Editing a minibinder against Hippea GrpE

The target was protein GrpE from Hippea: MEKPKDRQNEELKDTKNSQPKEQKETEQKDYQEEYNKLKEEYLRLYAEFDNYRKRILKEIEDAKESAKRSVINDFLTILDNLEKAIEMAYQHKDAIIEGIELSIKSFKDMLKKHGVEEISPEKENFDPNLHDALMTQPSDELPKDTVIQTVQKGYIYKDKLIRPAKVIVSAGSANNENQNNNDKEE

The starting design was a 69-residue minibinder: MSFREEVKEERAEFFEELREILSVLIRLFGKIIRRWDDGDDKPEGKEVLEELLRQLREALENIEALQAQ

Co-folded model of the target and the binder:
Amino acid sequence: MEKPKDRQNEELKDTKNSQPKEQKETEQKDYQEEYNKLKEEYLRLYAEFDNYRKRILKEIEDAKESAKRSVINDFLTILDNLEKAIEMAYQHKDAIIEGIELSIKSFKDMLKKHGVEEISPEKENFDPNLHDALMTQPSDELPKDTVIQTVQKGYIYKDKLIRPAKVIVSAGSANNENQNNNDKEE
Amino acid sequence: MSFREEVKEERAEFFEELREILSVLIRLFGKIIRRWDDGDDKPEGKEVLEELLRQLREALENIEALQAQ
């Protein structure tokens, strides 16, 4: 857009010369600042993406481990039934029964080798994350909320609970006839 | 990389060991059930062992399905 006539030529000339140099230097500094800002944003976005990628990979591994825990849980049920069946069949203890007992032991040893740990928390504090209380029972010997007996063992696979231990928990001394604890919490 | 390959090998080894143990148990329970078939009585242990044999075979099928994944 050309504007004024002769006086604009001198102004335009001075302005053009000064402005191209000033504008070129300012434009280079603006590009460097913008490049640095974009670089910082890229590095920040890359770090966020890398964290997200790691989280997704962990979620996939957790899902695969959850499927393994389900299979292990089925075998723990079978192990319980194996032990019950042997107790019922003990009248005819012979080489076949002994072979089954050795196979059950191998089963338990294999589970332990692969990270299955037993929970049998007698005389320990009740932990609702690991234990399932079937009932409470008065006890003069054990404090309130202490496990008196393990009715069914629980199991953990690599720090994940497969099934809780089924337990009987102390209600404390029977001399305390305050029943508010029993019927009002629920 | 190397970590993932180790996890895959451990998983495959776990299922293979479990399959082997189940196969032995299925064979031994089959032997016990056949020995007890000669009696006229139906002892409670025999009926429990028959149910366990069914459960063991079902578990073996489940393992084979997981190994195909």

All structures and binding effects described here came from computation, not from measurement.

1. With F14->L and L25->P, both in the binder's first helix, predicted affinity was lower than for the starting design, which remained the incumbent. Neither molecule could be placed reliably on the target, so there were no contacts to compare. A proline in mid-helix may have broken the backbone hydrogen bonding, but its effect could not be separated from the loss of the phenylalanine ring.

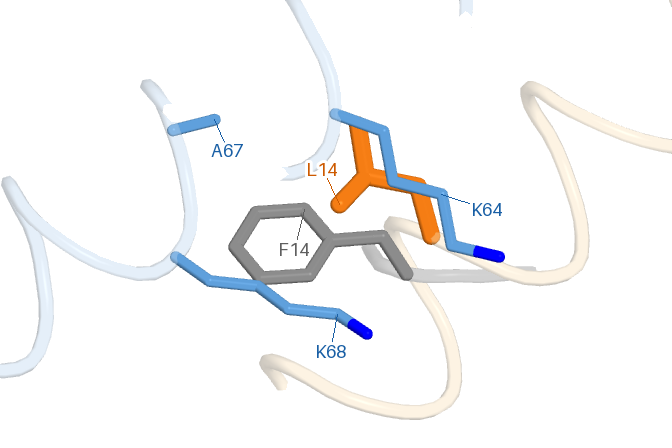
F14->L near target K64, A67 and K68, with the old binder laid onto the new pose, the old side chain gray, the new one orange and target residues blue. These views use one predicted model apiece and draw its polar contacts as dashes; the text follows the consensus of the predictions, so the two can differ.

2. L52->Y, in the second helix, left an about equally good binder in the prediction. The leucine had no dependable contacts to inspect, whereas the tyrosine lay against target N81 and A85. Those contacts brought no clear advantage, and the edit was not kept.

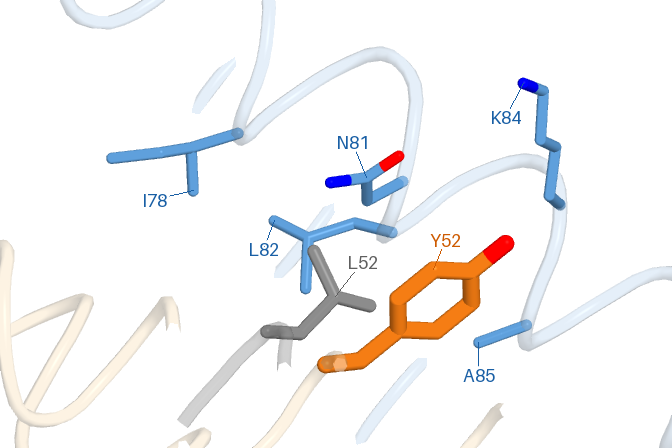
L52->Y beside target I78, N81, L82, K84 and A85.

3. For the binder carrying I21->M and L22->I, computed association with the target was disfavored relative to the incumbent. Both edits changed side-chain shape in the first helix while keeping it hydrophobic. The binding mode was uncertain before and after, so contacts offered no explanation, and the pair was dropped.

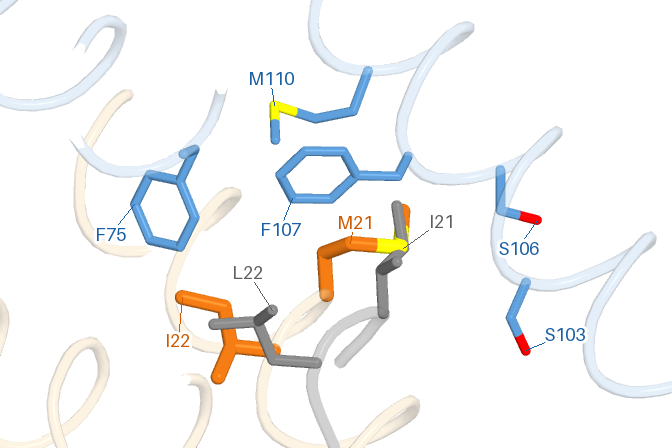
I21->M and L22->I with target F75, S103, S106, F107 and M110.

4. The E17->L mutant was expected to bind more weakly than the incumbent. It exchanged a carboxylate on the first helix for a hydrocarbon, and the complex remained poorly defined. The position may have preferred a polar side chain, though this comparison could not show why. The glutamate stayed.

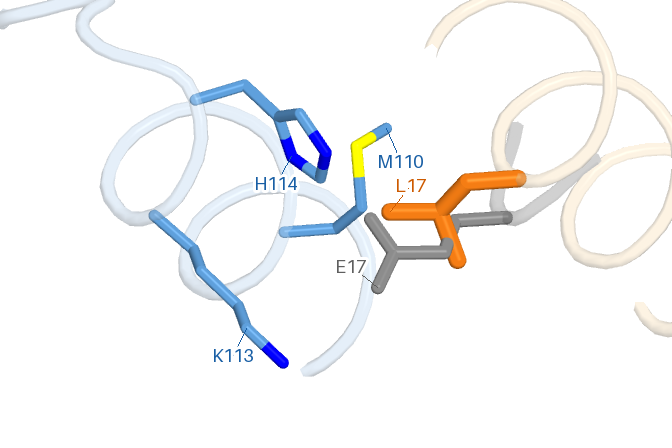
E17->L with target M110, K113 and H114.

5. Bearing L25->A, the binder was predicted to hold the target less strongly. Alanine suits a helix well, so lost hydrophobic bulk seemed a likelier cause than backbone damage, and the same loss could have contributed in the proline mutant. No trustworthy pose was available to confirm this, and the leucine was retained.

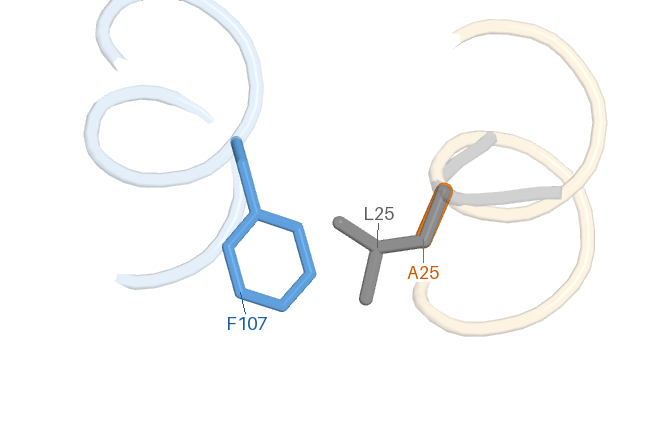
L25->A near target F107, with the old binder laid onto the new pose.

6. In the mutant with E10->R and L56->R, modelled binding was diminished. One edit reversed a charge on the first helix, and the other put a charge in place of a hydrophobic residue on the second. Either could have been costly, but neither design had a settled position on the target from which to judge. Both edits were discarded.

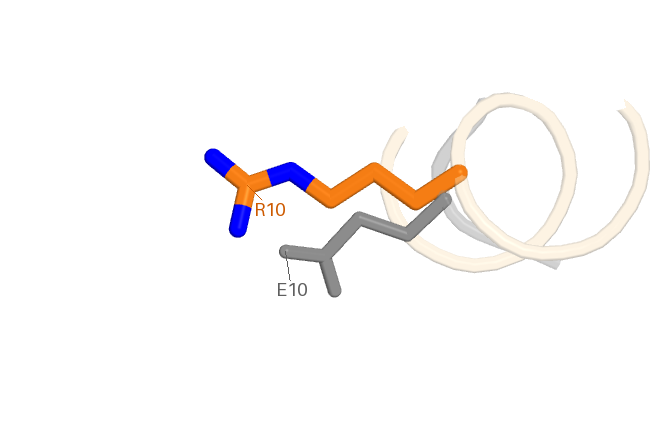
E10->R, with the old binder laid onto the new pose and no target residue near enough to draw.

7. With L52->V and I63->V, both in the second helix, predicted affinity was higher than the incumbent's. The binder now took up a well-defined position, its V52 resting against target N81 and L82, while its V63 made no consistent contact. A compact side chain at 52 may have let the helices sit closer together, although an indirect contribution from 63 could not be excluded. This double mutant became the incumbent.

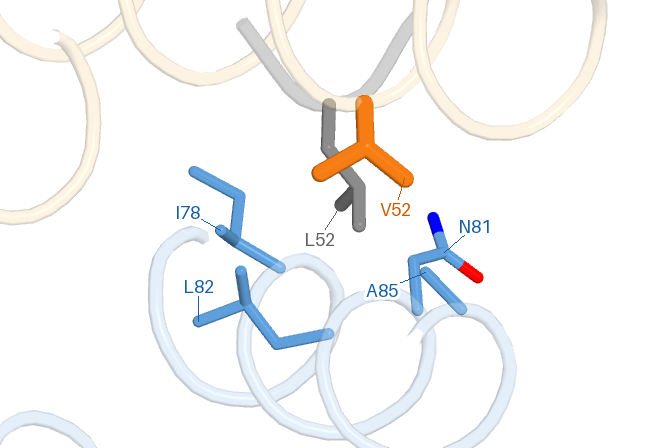
L52->V beside target I78, N81, L82 and A85.

8. F14->N left a far weaker binder in the calculation. In the incumbent, this first-helix ring lay against target K68, I72, M110 and H114; with asparagine, the binder no longer docked convincingly. A small polar amide was presumably a poor substitute against the nonpolar parts of those side chains, and the edit was rejected.

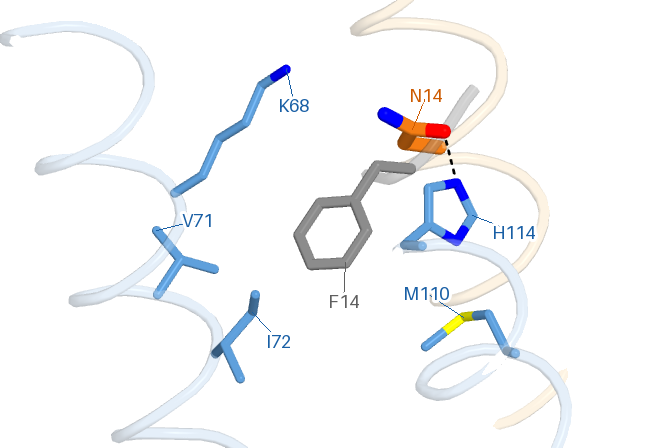
F14->N among target K68, V71, I72, M110 and H114.

9. For the binder carrying L49->F, predicted association was favored over the incumbent. The leucine, on the second helix, had only grazed target A85, whereas the phenylalanine packed against both A85 and A89. Alanines leave room on a helix surface, and the larger ring probably filled it. The edit joined the two valines in the new incumbent.

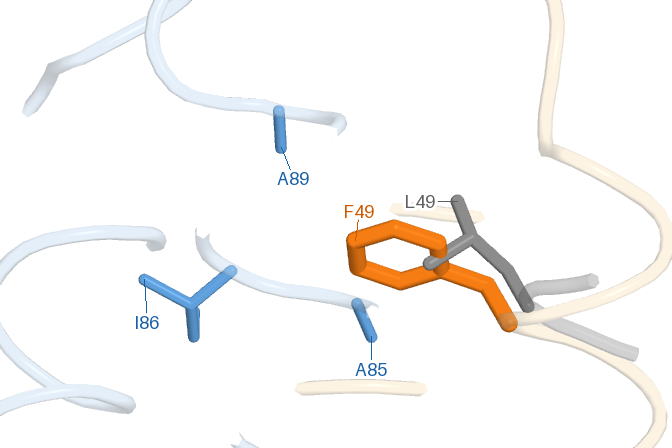
L49->F against target A85, I86 and A89.

10. The V52->F mutant was expected to bind far more weakly than the incumbent. Valine had fitted against target N81 and L82, and with the ring in its place no reliable pose remained. This suggested that the incumbent's arrangement had little room here. Tyrosine had been tolerated earlier, but it had only matched the starting leucine, so both results were compatible with a preference for a small residue. The valine stayed.

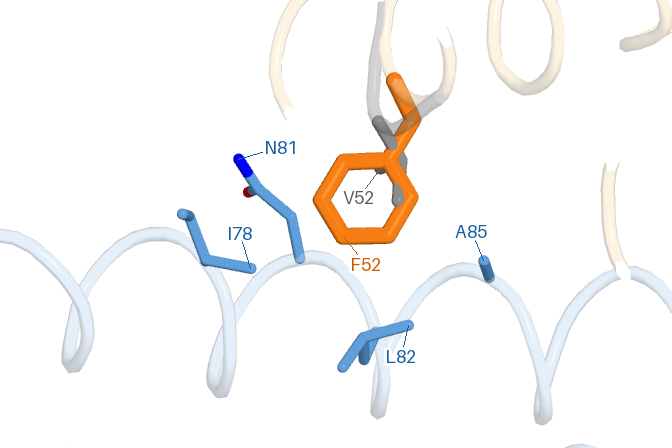
V52->F beside target I78, N81, L82 and A85.

11. Bearing L18->K and L25->I in the first helix, the binder was computed to bind much less strongly. Its L18 had contacted target F75, F107 and M110, and its L25 had met target L82 and S103, but the mutant's placement became uncertain. Burying a lysine's charge in that hydrophobic cluster was a plausible cause, though the branched isoleucine could also have fitted badly. Neither edit was carried forward.

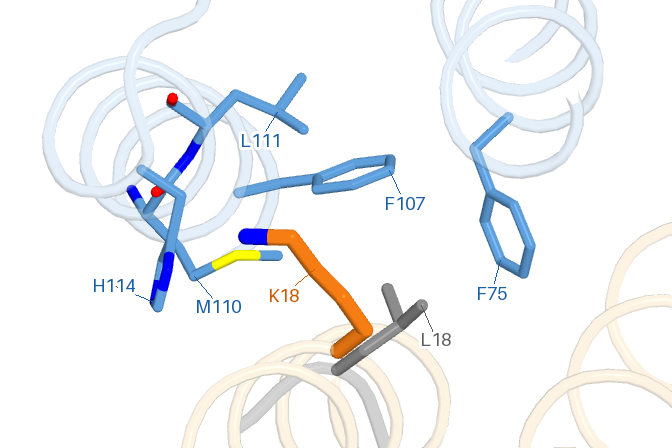
L18->K among target F75, F107, M110, L111 and H114, with the mutant laid onto the earlier design's pose.

12. In the mutant with L18->F and A59->L, predicted binding was greatly enhanced. Binder F18 kept the leucine's contacts with target F75, F107 and M110 and reached on to L111 and H114. On the second helix, binder A59 had met only target F75, while L59 spanned target D74, F75 and I78. Elsewhere, binder F14 picked up target V71, and binder L22 picked up target F107. The two larger residues seemed to fill out the packing around target F75 from both helices, but neither was tested alone. Both went into the new incumbent.

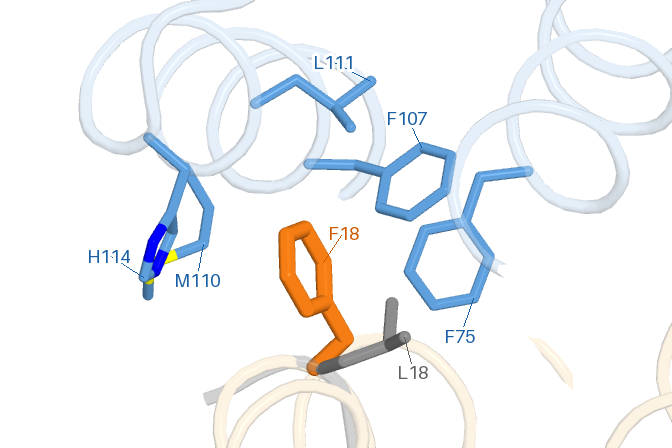
L18->F among target F75, F107, M110, L111 and H114.

13. With E6->R and I21->K in the first helix, computed affinity was similar to the incumbent's. Binder E6 had formed a salt bridge with target K64, and the arginine found no lasting partner. Binder K21 preserved the isoleucine's packing against target S106, F107 and M110, presumably through its methylene chain, and added a hydrogen bond to S106. A gain may have offset a loss, or both may have been minor. The incumbent was unchanged.

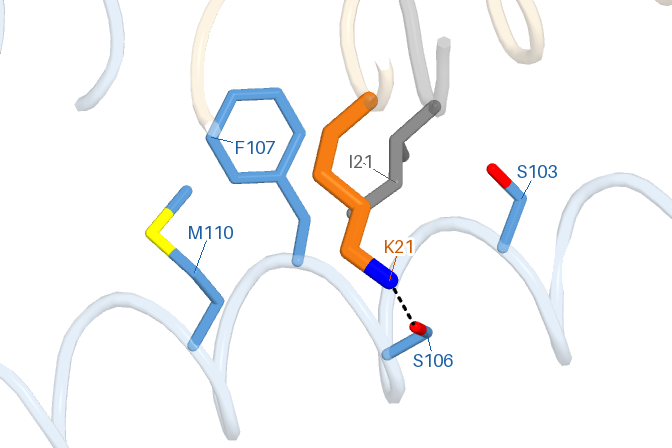
I21->K with target S103, S106, F107 and M110.

14. E44->P left what was probably a weaker binder, although the prediction was not clear-cut. This residue sat in the loop between the binder's helices and only brushed target M88, whether as glutamate or proline. Farther away, binder K31 lost its packing against target I96, so a stiffer loop may have shifted the neighboring helix. The proline was not adopted.

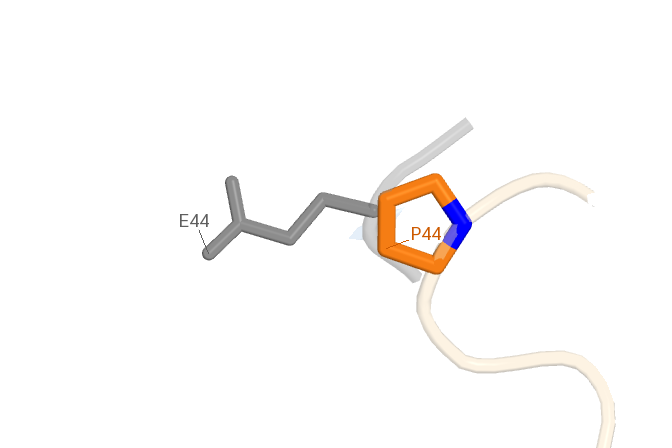
E44->P, with no target residue close enough to be shown.

15. For the binder carrying E6->Q and E17->A, modelled association was disfavored relative to the incumbent. The first helix lost both the salt bridge from E6 to target K64 and the hydrogen bond from E17 to target H114. The glutamine made no stable contact, the alanine lay against target M110 instead, and binder P43 lost its packing with target H92. Together with the E17->L result, and the tolerance of E6->R alongside I21->K, this hinted that E17 mattered more, without proving it. Both glutamates were retained.

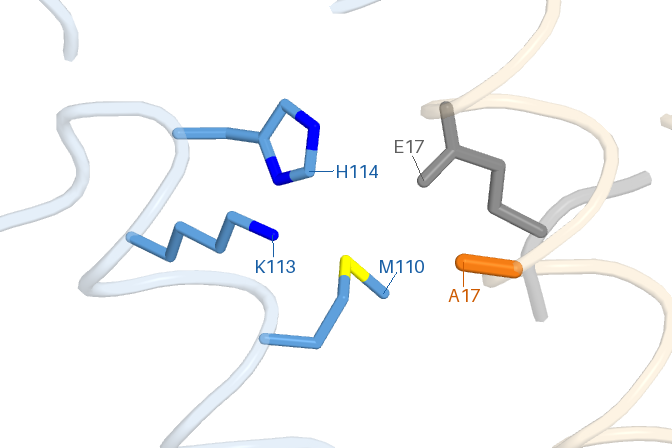
E17->A with target M110, K113 and H114.

16. The mutant with F15->Y and K31->E was expected to bind about as tightly as the incumbent. On the first helix, F15 had packed against target F75, whereas the tyrosine only skimmed target V71. Binder K31 had leaned on target I96, which the shorter glutamate hardly reached. The thinner contacts did not explain the level outcome, unless they had contributed little to begin with, and the edits were left out.

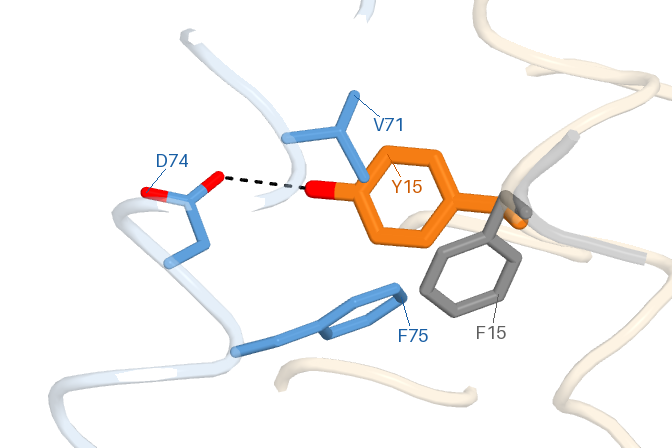
F15->Y near target V71, D74 and F75.

The best design overall was mutant 12, which carried L18->F, L49->F, L52->V, A59->L and I63->V. It had a confidently modelled interface and was predicted to bind far better than the start.

Its sequence was: MSFREEVKEERAEFFEEFREILSVLIRLFGKIIRRWDDGDDKPEGKEVFEEVLRQLRELLENVEALQAQ

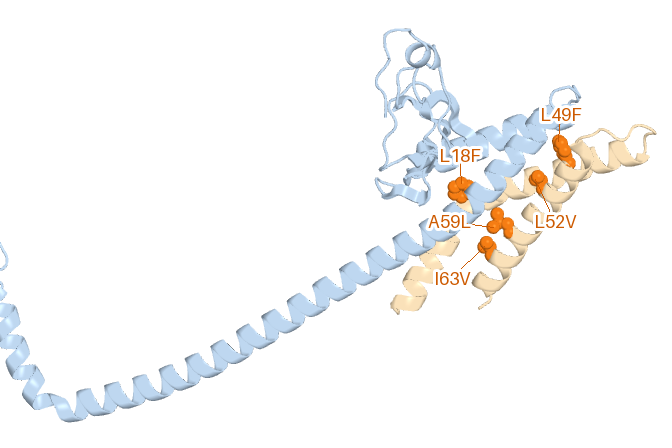
The whole final complex, with the target pale blue, the binder pale orange and the side chains that differ from the start as orange spheres.

Against this target, the predictions favored a broad hydrophobic face built from both binder helices. Its center was aromatic: binder F14 against target K68, V71, I72 and H114, and binder F18 in the cluster around target F75, F107 and M110. The gain with F18 came together with a leucine at binder 59, which covered target D74, F75 and I78. Farther along, the preferred size depended on the site, with phenylalanine at binder 49 over target A85 and A89, a compact valine at 52 against target N81 and L82, and leucine at 25 against target L82 and S103. Binder L28, F29 and I32 extended the face over target I96, I97 and I100, but were never varied.

Among polar positions, the predictions favored keeping binder E17 as a hydrogen-bond partner for target H114. Salt bridges joined binder E6, E10 and R35 to target K64, K68 and D94, respectively, though their individual worth was not established, and lysine appeared acceptable at binder 21. The predictions argued against a small polar residue at binder 14, a hydrophobic one at 17, trimming 25 to alanine, phenylalanine in place of valine at 52 and, less surely, proline at 44. Positive charges at binder 10, 18 and 56 and proline at 25 also looked unfavorable, although each was seen only alongside another edit.